# Reading a Nanobody Interface on a DUF1492 Domain-Containing Protein

How does a small protein hold on to a helical surface that is greasy in some places and positively charged in others? Nonpolar side chains can cover the greasy patches, but the charged groups call for partners of opposite charge, set at the right distance. That is the problem posed here by the target, a DUF1492 domain-containing protein from Eubacteriales. The binder is a nanobody, a single antibody domain that makes contact mainly through three loops, CDR1 to CDR3.

Nothing here was measured in a laboratory: the structures and the binding outcomes alike are computational predictions.

Target sequence: MSDVIGTLERARTMELEISTQVEHIERLHRIANRAQNSSAYAQEVVNKLARLERQLNDDIDRMCDAKADALRYISYLSGEERSVIEGYYILAKSWQQLSYDLYMSERRVYMLRKSGLNKLLERFGGDFPGYGGISAAAR

Starting nanobody sequence: QVQLVESGGGLVQSGDSLRLSCTASGRTSNIKLMGWYRQAPGKRRELVADILGDRDTDYADSVKGRFTISRDNTKDTVYLQMNSLKPEDTAVYYCNADDSTNFEQYWGKGTQVTVSS

Predicted structure:
């Protein structure tokens, strides 16, 4: 996988992981609110929250760096291709969610993603997979 | 790695039918788009038909109403039913598959279709 695709995928993966961590922390805050009558249990939850929040802060810093790297590539694109690529990799939307959000068919979203990624690979990837070739064995 | 094997080409007369098949093998779990291209002597390769998933099809204008693409999702096989063949359909027909995860394309070796008057 080229450095371009890997950079884009890292941004998406970190967004999804951080979203999961935020949901977990919010659940623990609700538990702490309900457990006001038990100081030992409340302290255990507070300690767990402190650890998770430190980890989340570190992960957010790394995610911001990963998104910045991805956006440098994505900035080469414009229009509908950029909307689809940014929505998928930066906002971590699914193909179906992009279809609904952008008022596009799933085929249109698929073709715009494919076209956008091929442009990025042509510009930045060094290899040129999928263009002009009759056999896939060259990769 | 994905390999594509075409079959079903041949020599037929104008008005006849042929059915092409293409079977993908290897790491096929991420192949969403498959289709057929053709190249006649002295011409550029052109899209004939493709299928995204199991039912989202697209066709070149020159073959609409005569050709039908279909897909057997359990076997990674696509078919091109070619009816009412014309001499202008004469070409090498190539199977194509797109790997949605790695953003790579795969091509078959091609199968010759020749339509005589």
């Amino acid at each position: 996988m080229s450095d371009v695709i890997g950079t884009l995928e890292r941004a998406r993966t970190m967004e999804l992981e951080i979203s999961t961590q935020v949901e977990h922390i919010e659940r623990l805050h609700r538990i702490a609110n309900r457990a006001q009558n038990s100081s030992a249990y409340a302290q255990e939850v507070v300690n767990k929250l402190a650890r998770l929040e430190r980890q989340l802060n570190d992960d957010i810093d790394r995610m911001c760096d990963a998104k910045a790297d991805a956006l440098r590539y994505i900035s080469y694109l414009s229009g509908e291709e950029r909307s689809v690529i940014e929505g998928y990799y930066i906002l971590a939307k699914s193909w179906q969610q992009l279809s609904y959000d952008l008022y596009m068919s799933e085929r249109r979203v698929y073709m715009l993603r494919k076209s956008g990624l091929n442009k990025l690979l042509e510009r930045f990837g060094g290899d040129f997979p999928g263009y002009g070739g009759i056999s896939a064995a060259a990769r | 790695q994905v390999q594509l094997v075409e079959s079903g080409g041949g020599l037929v007369q104008s008005g006849d039918s042929l059915r092409l098949s293409c079977t993908a093998s290897g790491r096929t779990s991420n192949i969403k788009l498959m289709g057929w291209y053709r190249q006649a002597p002295g011409k550029r390769r052109e899209l004939v038909a493709d299928i995204l998933g199991d039912r989202d099809t697209d066709y070149a204008d020159s073959v609409k109403g005569r050709f039908t693409i279909s897909r057997d999702n359990t076997k990674d096989t696509v078919y091109l039913q070619m009816n009412s063949l014309k001499p202008e359909d004469t070409a090498v027909y190539y199977c194509n598959a797109d790997d949605s995860t790695n953003f790579e394309q795969y091509w078959g070796k091609g199968t010759q279709v020749t339509v005589s008057s």

Residues are numbered sequentially along each chain, not by an antibody scheme. On the target, the site combines the positive residues R107, R113 and K114 with Y110, M111, L117 and I5. In the starting model, the binder's D50 and D56 (CDR2) formed salt bridges with the target's R107, and D98 (CDR3) formed one with K114. L33 (CDR1) lay against Y110 and M111, L52 (CDR2) against R107 and Y110, and F103 (CDR3) against I5, R113 and L117.

Each round applied one or more substitutions to the best design so far, which at first was the starting nanobody.

## 1. I51R/D56I

Both substitutions fell in CDR2. I51 made only slight contact with the target's R107. D56 did much more: it held R107 through a salt bridge, a hydrogen bond from its own backbone, and side-chain packing.

The double variant was expected to be a much weaker binder, so the starting design was kept. No reliable placement on the target was predicted, which leaves no new contacts to describe. A likely reason is charge: the pair removed an acid facing R107 and added a second positive group nearby. The two effects cannot be separated.

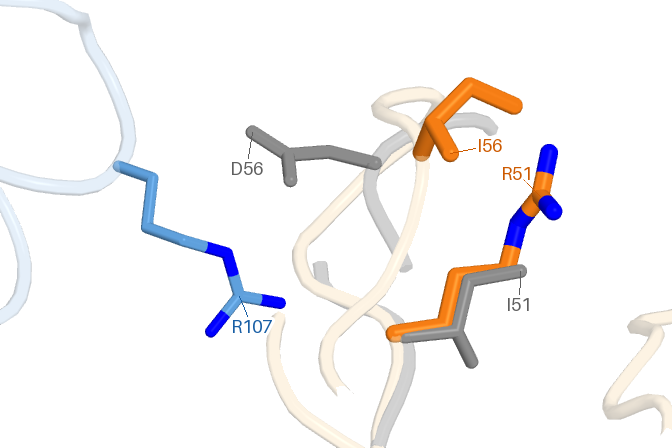
Close-up of I51R/D56I near the target's R107, with the old side chains in gray, the new ones in orange and the target in blue; the variant is laid onto the earlier design's pose. Each close-up shows one of several predicted models, with close polar atoms joined by dashes; the text goes by what most predictions agree on, which may be fewer bonds.

## 2. D56E

This round changed D56 alone, to glutamate. The original aspartate made the same three interactions with the target's R107 described above.

The substitution was expected to reduce affinity greatly, and it was not carried forward. Again the model gave no dependable bound arrangement. Glutamate keeps the negative charge but is one carbon longer, so the extra length may not fit in this spot.

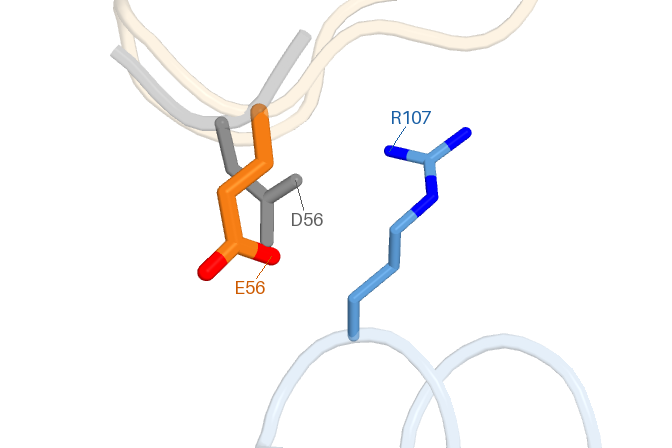
Close-up of D56E beside the target's R107.

## 3. D58N/F103H

One substitution was in CDR2 and the other in CDR3. D58 only grazed the target's R107, while the aromatic ring of F103 rested on I5, R113 and L117.

This variant was expected to be a stronger binder, and it became the best design so far. N58 still only grazed R107. H103 packed against K114, L117, N118 and L121 and formed a hydrogen bond with N118, while the nanobody as a whole shifted on the target. Histidine is aromatic but also polar, which may suit a patch where N118 sits among nonpolar neighbors. Because the substitutions came together, neither can claim the gain.

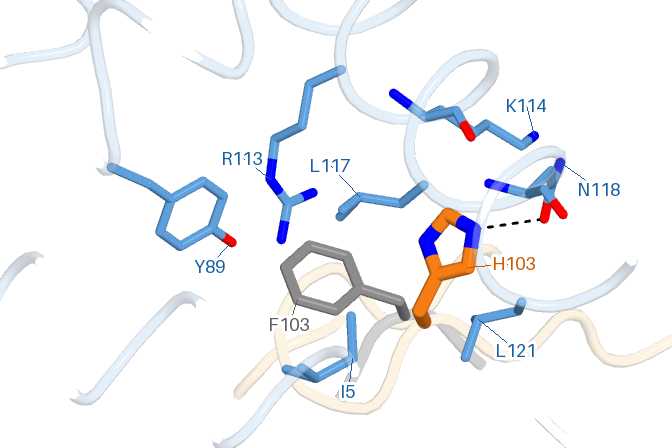
Close-up of F103H among the target's K114, L117, N118 and neighboring residues.

## 4. D56E

The same substitution as in round 2 was now made in the new background, with N58 and H103 in place. D56 still gripped the target's R107 by salt bridge, backbone hydrogen bond and packing.

Once more, D56E was expected to be a much weaker binder, and the design from round 3 stayed in place. No trustworthy pose emerged. The shifted binding arrangement had not made room for glutamate, which fits the idea that side-chain length matters here as well as charge.

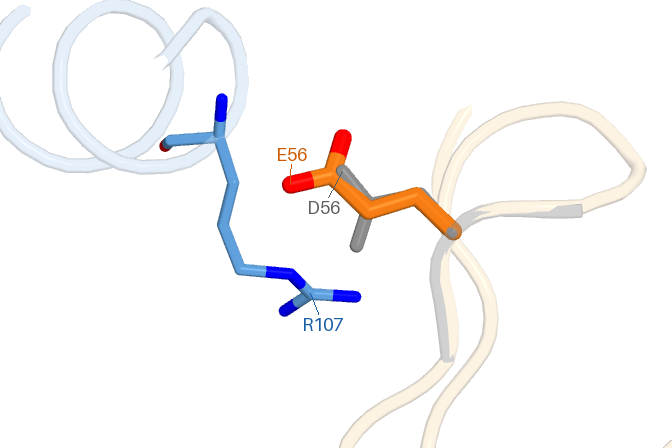
Close-up of D56E and the target's R107, with the variant laid onto the earlier design's pose.

## 5. D50E/L52R

Two CDR2 residues changed. D50 formed a salt bridge with the target's R107, and L52 packed against R107 and Y110.

The pair was expected to reduce affinity by a wide margin, and it was set aside. The model could not settle on a bound pose. L52R exchanged a nonpolar side chain for a positive one close to R107, so repulsion is a plausible cause, though D50E may have contributed.

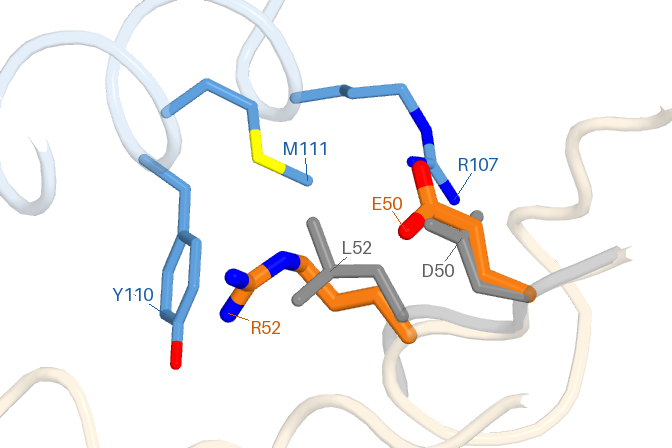
Close-up of D50E/L52R near the target's R107, Y110 and M111, with the variant laid onto the earlier design's pose.

## 6. D98E

This single substitution was in CDR3. In the best design so far, D98 packed against the target's K114, formed a salt bridge with it, and hydrogen-bonded to Y110.

D98E was expected to enhance affinity, and it was carried forward. E98 kept both the salt bridge to K114 and the hydrogen bond to Y110, but its packing moved from K114 to Y110. The longer acid probably lets one side chain serve both residues more comfortably. Here the change stood alone, so the predicted gain belongs to it.

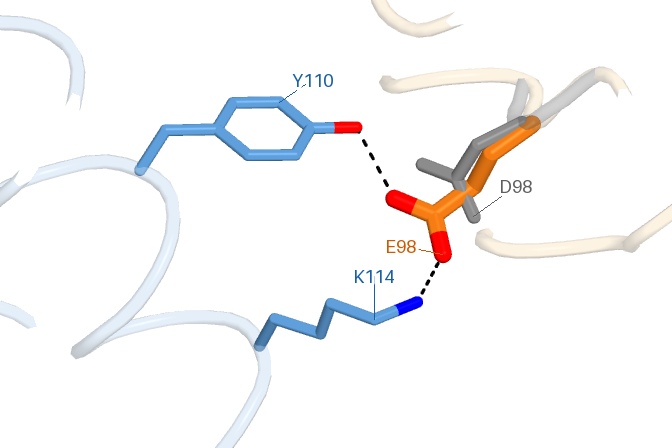
Close-up of D98E with the target's Y110 and K114, the old binder laid onto the new pose.

## 7. D50Q

D50 was next replaced by glutamine, on its own. The aspartate's contribution was its salt bridge with the target's R107.

The result was expected to be a far weaker binder, and D50 was retained. No confident contacts could be assigned to Q50. Glutamine is neutral, so it cannot form that salt bridge; it is also longer than aspartate, and this round does not tell the two effects apart.

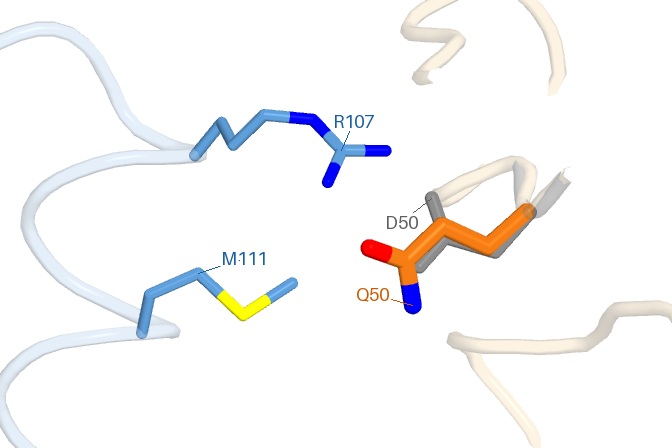
Close-up of D50Q near the target's R107 and M111, with the variant laid onto the earlier design's pose.

## 8. N102T/Q105S

Both substitutions were in CDR3, and both original residues were marginal: N102 brushed the target's I5, and Q105 brushed K114.

Together they were expected to give a stronger binder, and this variant became the best design so far. T102 now packed against M1, while S105 had no lasting contact. The neighboring E104, itself unchanged, gained a side-chain hydrogen bond to the backbone of M1. Threonine's methyl group may suit the nonpolar M1, but the credit has to be shared between the two substitutions.

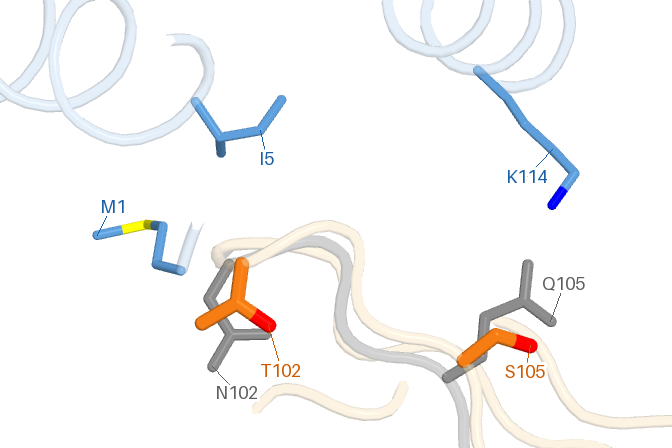
Close-up of N102T/Q105S with the target's M1, I5 and K114.

## 9. L52D/D56N

These CDR2 substitutions put an acid where there had been a nonpolar residue, and a neutral amide where there had been an acid. L52 packed against the target's R107 and Y110; D56 held R107 in the three ways already described.

The variant was expected to be much weaker and was dropped. It had no well-defined predicted pose. Asparagine is close to aspartate in size but carries no charge, so a lost salt bridge at position 56 is one likely cause; the loss of nonpolar L52 is another.

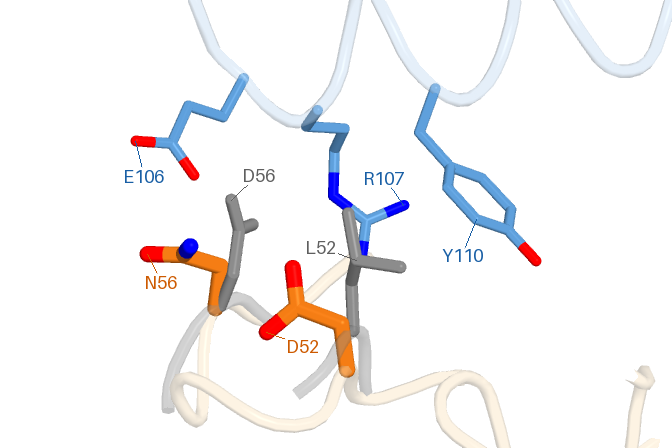
Close-up of L52D/D56N near the target's E106, R107 and Y110, with the variant laid onto the earlier design's pose.

## 10. L52Y/T102L

This round paired a CDR2 position with a CDR3 position. L52 covered the target's R107 and Y110, and T102 packed against M1.

The pair was expected to reduce affinity severely, so neither substitution was kept. Y52 did pack against E106, R107 and Y110, but L102 lost its hold on M1. Elsewhere, K32 no longer packed on Y110, N58 on R107, or T101 on E9. The bulk of the new side chains may have disturbed the surrounding fit, though which one mattered more is unknown.

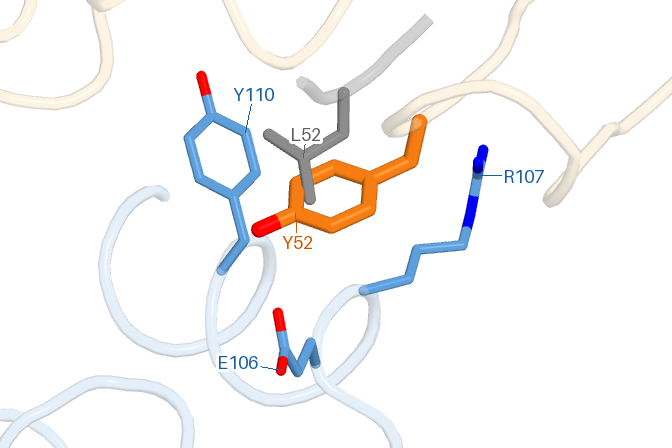
Close-up of L52Y with the target's E106, R107 and Y110.

## 11. L33V

Only CDR1 changed here. L33 packed against the target's Y110 and M111.

L33V was expected to be a far weaker binder, and leucine stayed. The prediction offered no reliable pose. Valine is also nonpolar but smaller, so it may fill the space beside Y110 and M111 less well.

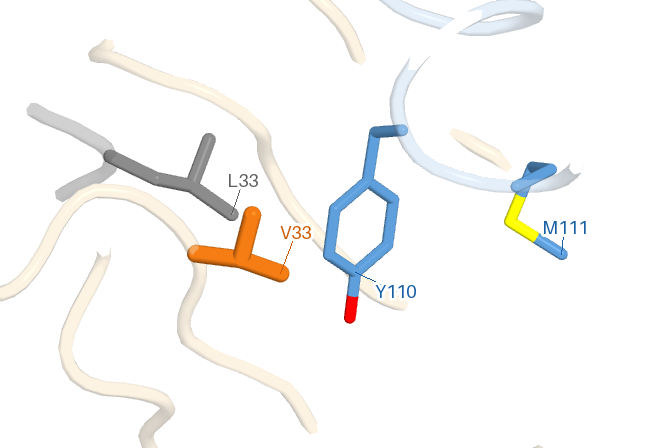
Close-up of L33V with the target's Y110 and M111.

## 12. T101N/T102F

Two neighboring CDR3 threonines were replaced. T101 packed against the target's E9, and T102 against M1.

This variant was expected to bind much more weakly and was not adopted. N101 touched several residues, among them I5, E9 and R113, but only lightly, and F102 made no steady contact. Also gone were N58's packing on R107, S100's packing on Y110 and E104's hydrogen bond to M1. The large phenylalanine may have been hard to accommodate near M1, but N101 changed at the same time.

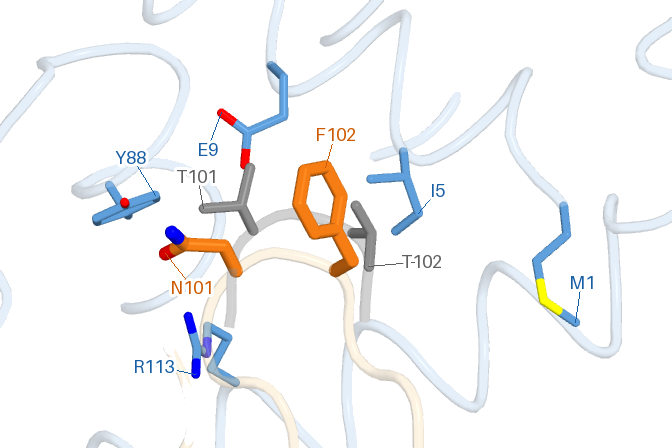
Close-up of T101N/T102F with the target's M1, I5, E9, Y88 and R113.

## 13. D54E/R55G

Both substitutions were in CDR2, at residues with no steady contact with the target.

Affinity was expected to stay about the same, and the best design so far was left unchanged. E54 and G55 made no steady contacts either, although N58 lost its packing on the target's R107. Side chains this far from the target probably have little direct influence.

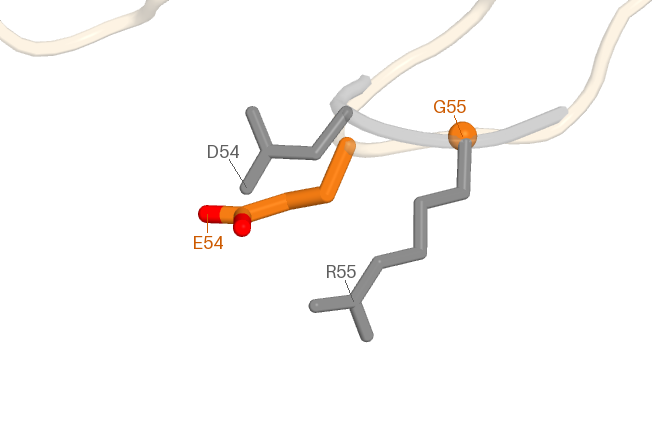
Close-up of D54E/R55G, with no target residue near enough to be drawn.

## 14. D56Q/T57S

CDR2 changed again. D56 made its salt bridge, backbone hydrogen bond and packing with the target's R107, which T57 touched only lightly.

The variant was expected to be a weaker binder, and D56 and T57 were kept. Q56 preserved the packing and the backbone hydrogen bond, and its side chain added a hydrogen bond to the backbone of R107. The salt bridge was gone, however, and S57 had no steady contact. Losing the charge pair is the likeliest explanation, with some doubt because of T57S.

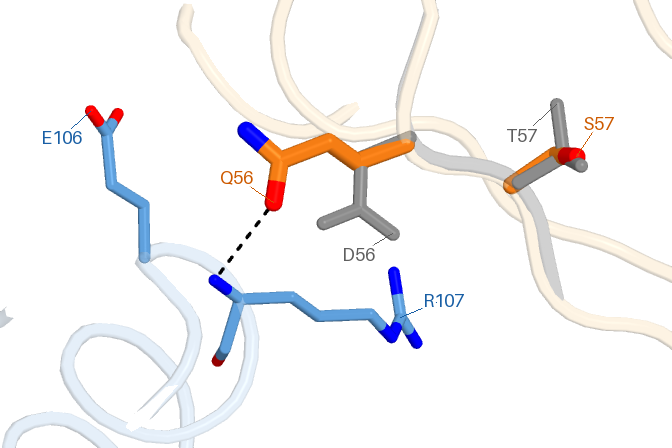
Close-up of D56Q/T57S with the target's E106 and R107, the old binder laid onto the new pose.

## 15. T101F

T101 was replaced alone this time. The threonine packed against the target's E9.

The substitution was expected to leave affinity roughly unchanged, so it was not carried forward. F101 packed against both M1 and E9. The contacts alone do not explain why the added one with M1 brought no predicted gain.

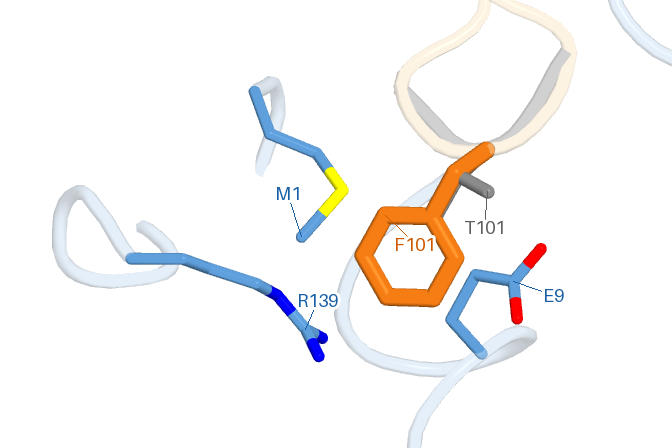
Close-up of T101F with the target's M1, E9 and R139.

## The resulting design

The best design came from round 8. It carries D58N, F103H, D98E, N102T and Q105S, and is expected to be a far stronger binder than the starting nanobody.

Best design sequence: QVQLVESGGGLVQSGDSLRLSCTASGRTSNIKLMGWYRQAPGKRRELVADILGDRDTNYADSVKGRFTISRDNTKDTVYLQMNSLKPEDTAVYYCNAEDSTTHESYWGKGTQVTVSS

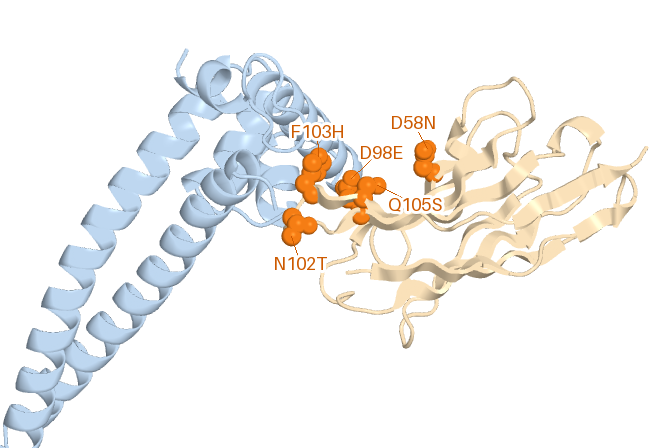
The whole complex, with the target in pale blue, the binder in pale orange and the side chains that differ from the start as orange spheres.

## What this target wants from a binder

For the target's R107, the predictions favor aspartate at binder positions 50 and 56. At 56, every replacement tried was expected to weaken binding, and glutamate did so alone, so a negative charge without the right length is not enough. At 50, neutral glutamine was unfavorable alone; glutamate was tried only alongside L52R.

Near Y110 and M111, they favor leucine at 33, where even valine was unfavorable. Leucine also looks best at 52: arginine, aspartate and tyrosine all fared badly there, though always with a second substitution.

In CDR3, glutamate at 98 is the clearest improvement, engaging both K114 and Y110. Histidine at 103 suits the N118 region, but it arrived with D58N. Threonine at 102 appears to suit M1, while leucine and phenylalanine lost that contact, each in a paired change. Position 101 tolerates phenylalanine, and positions 54 and 55 seem to matter little.

In short, the predictions favor acids of the right length facing R107 and K114, and well-fitted nonpolar side chains against Y110 and M111. They advise against adding positive charge near R107, or giving up its acidic partners.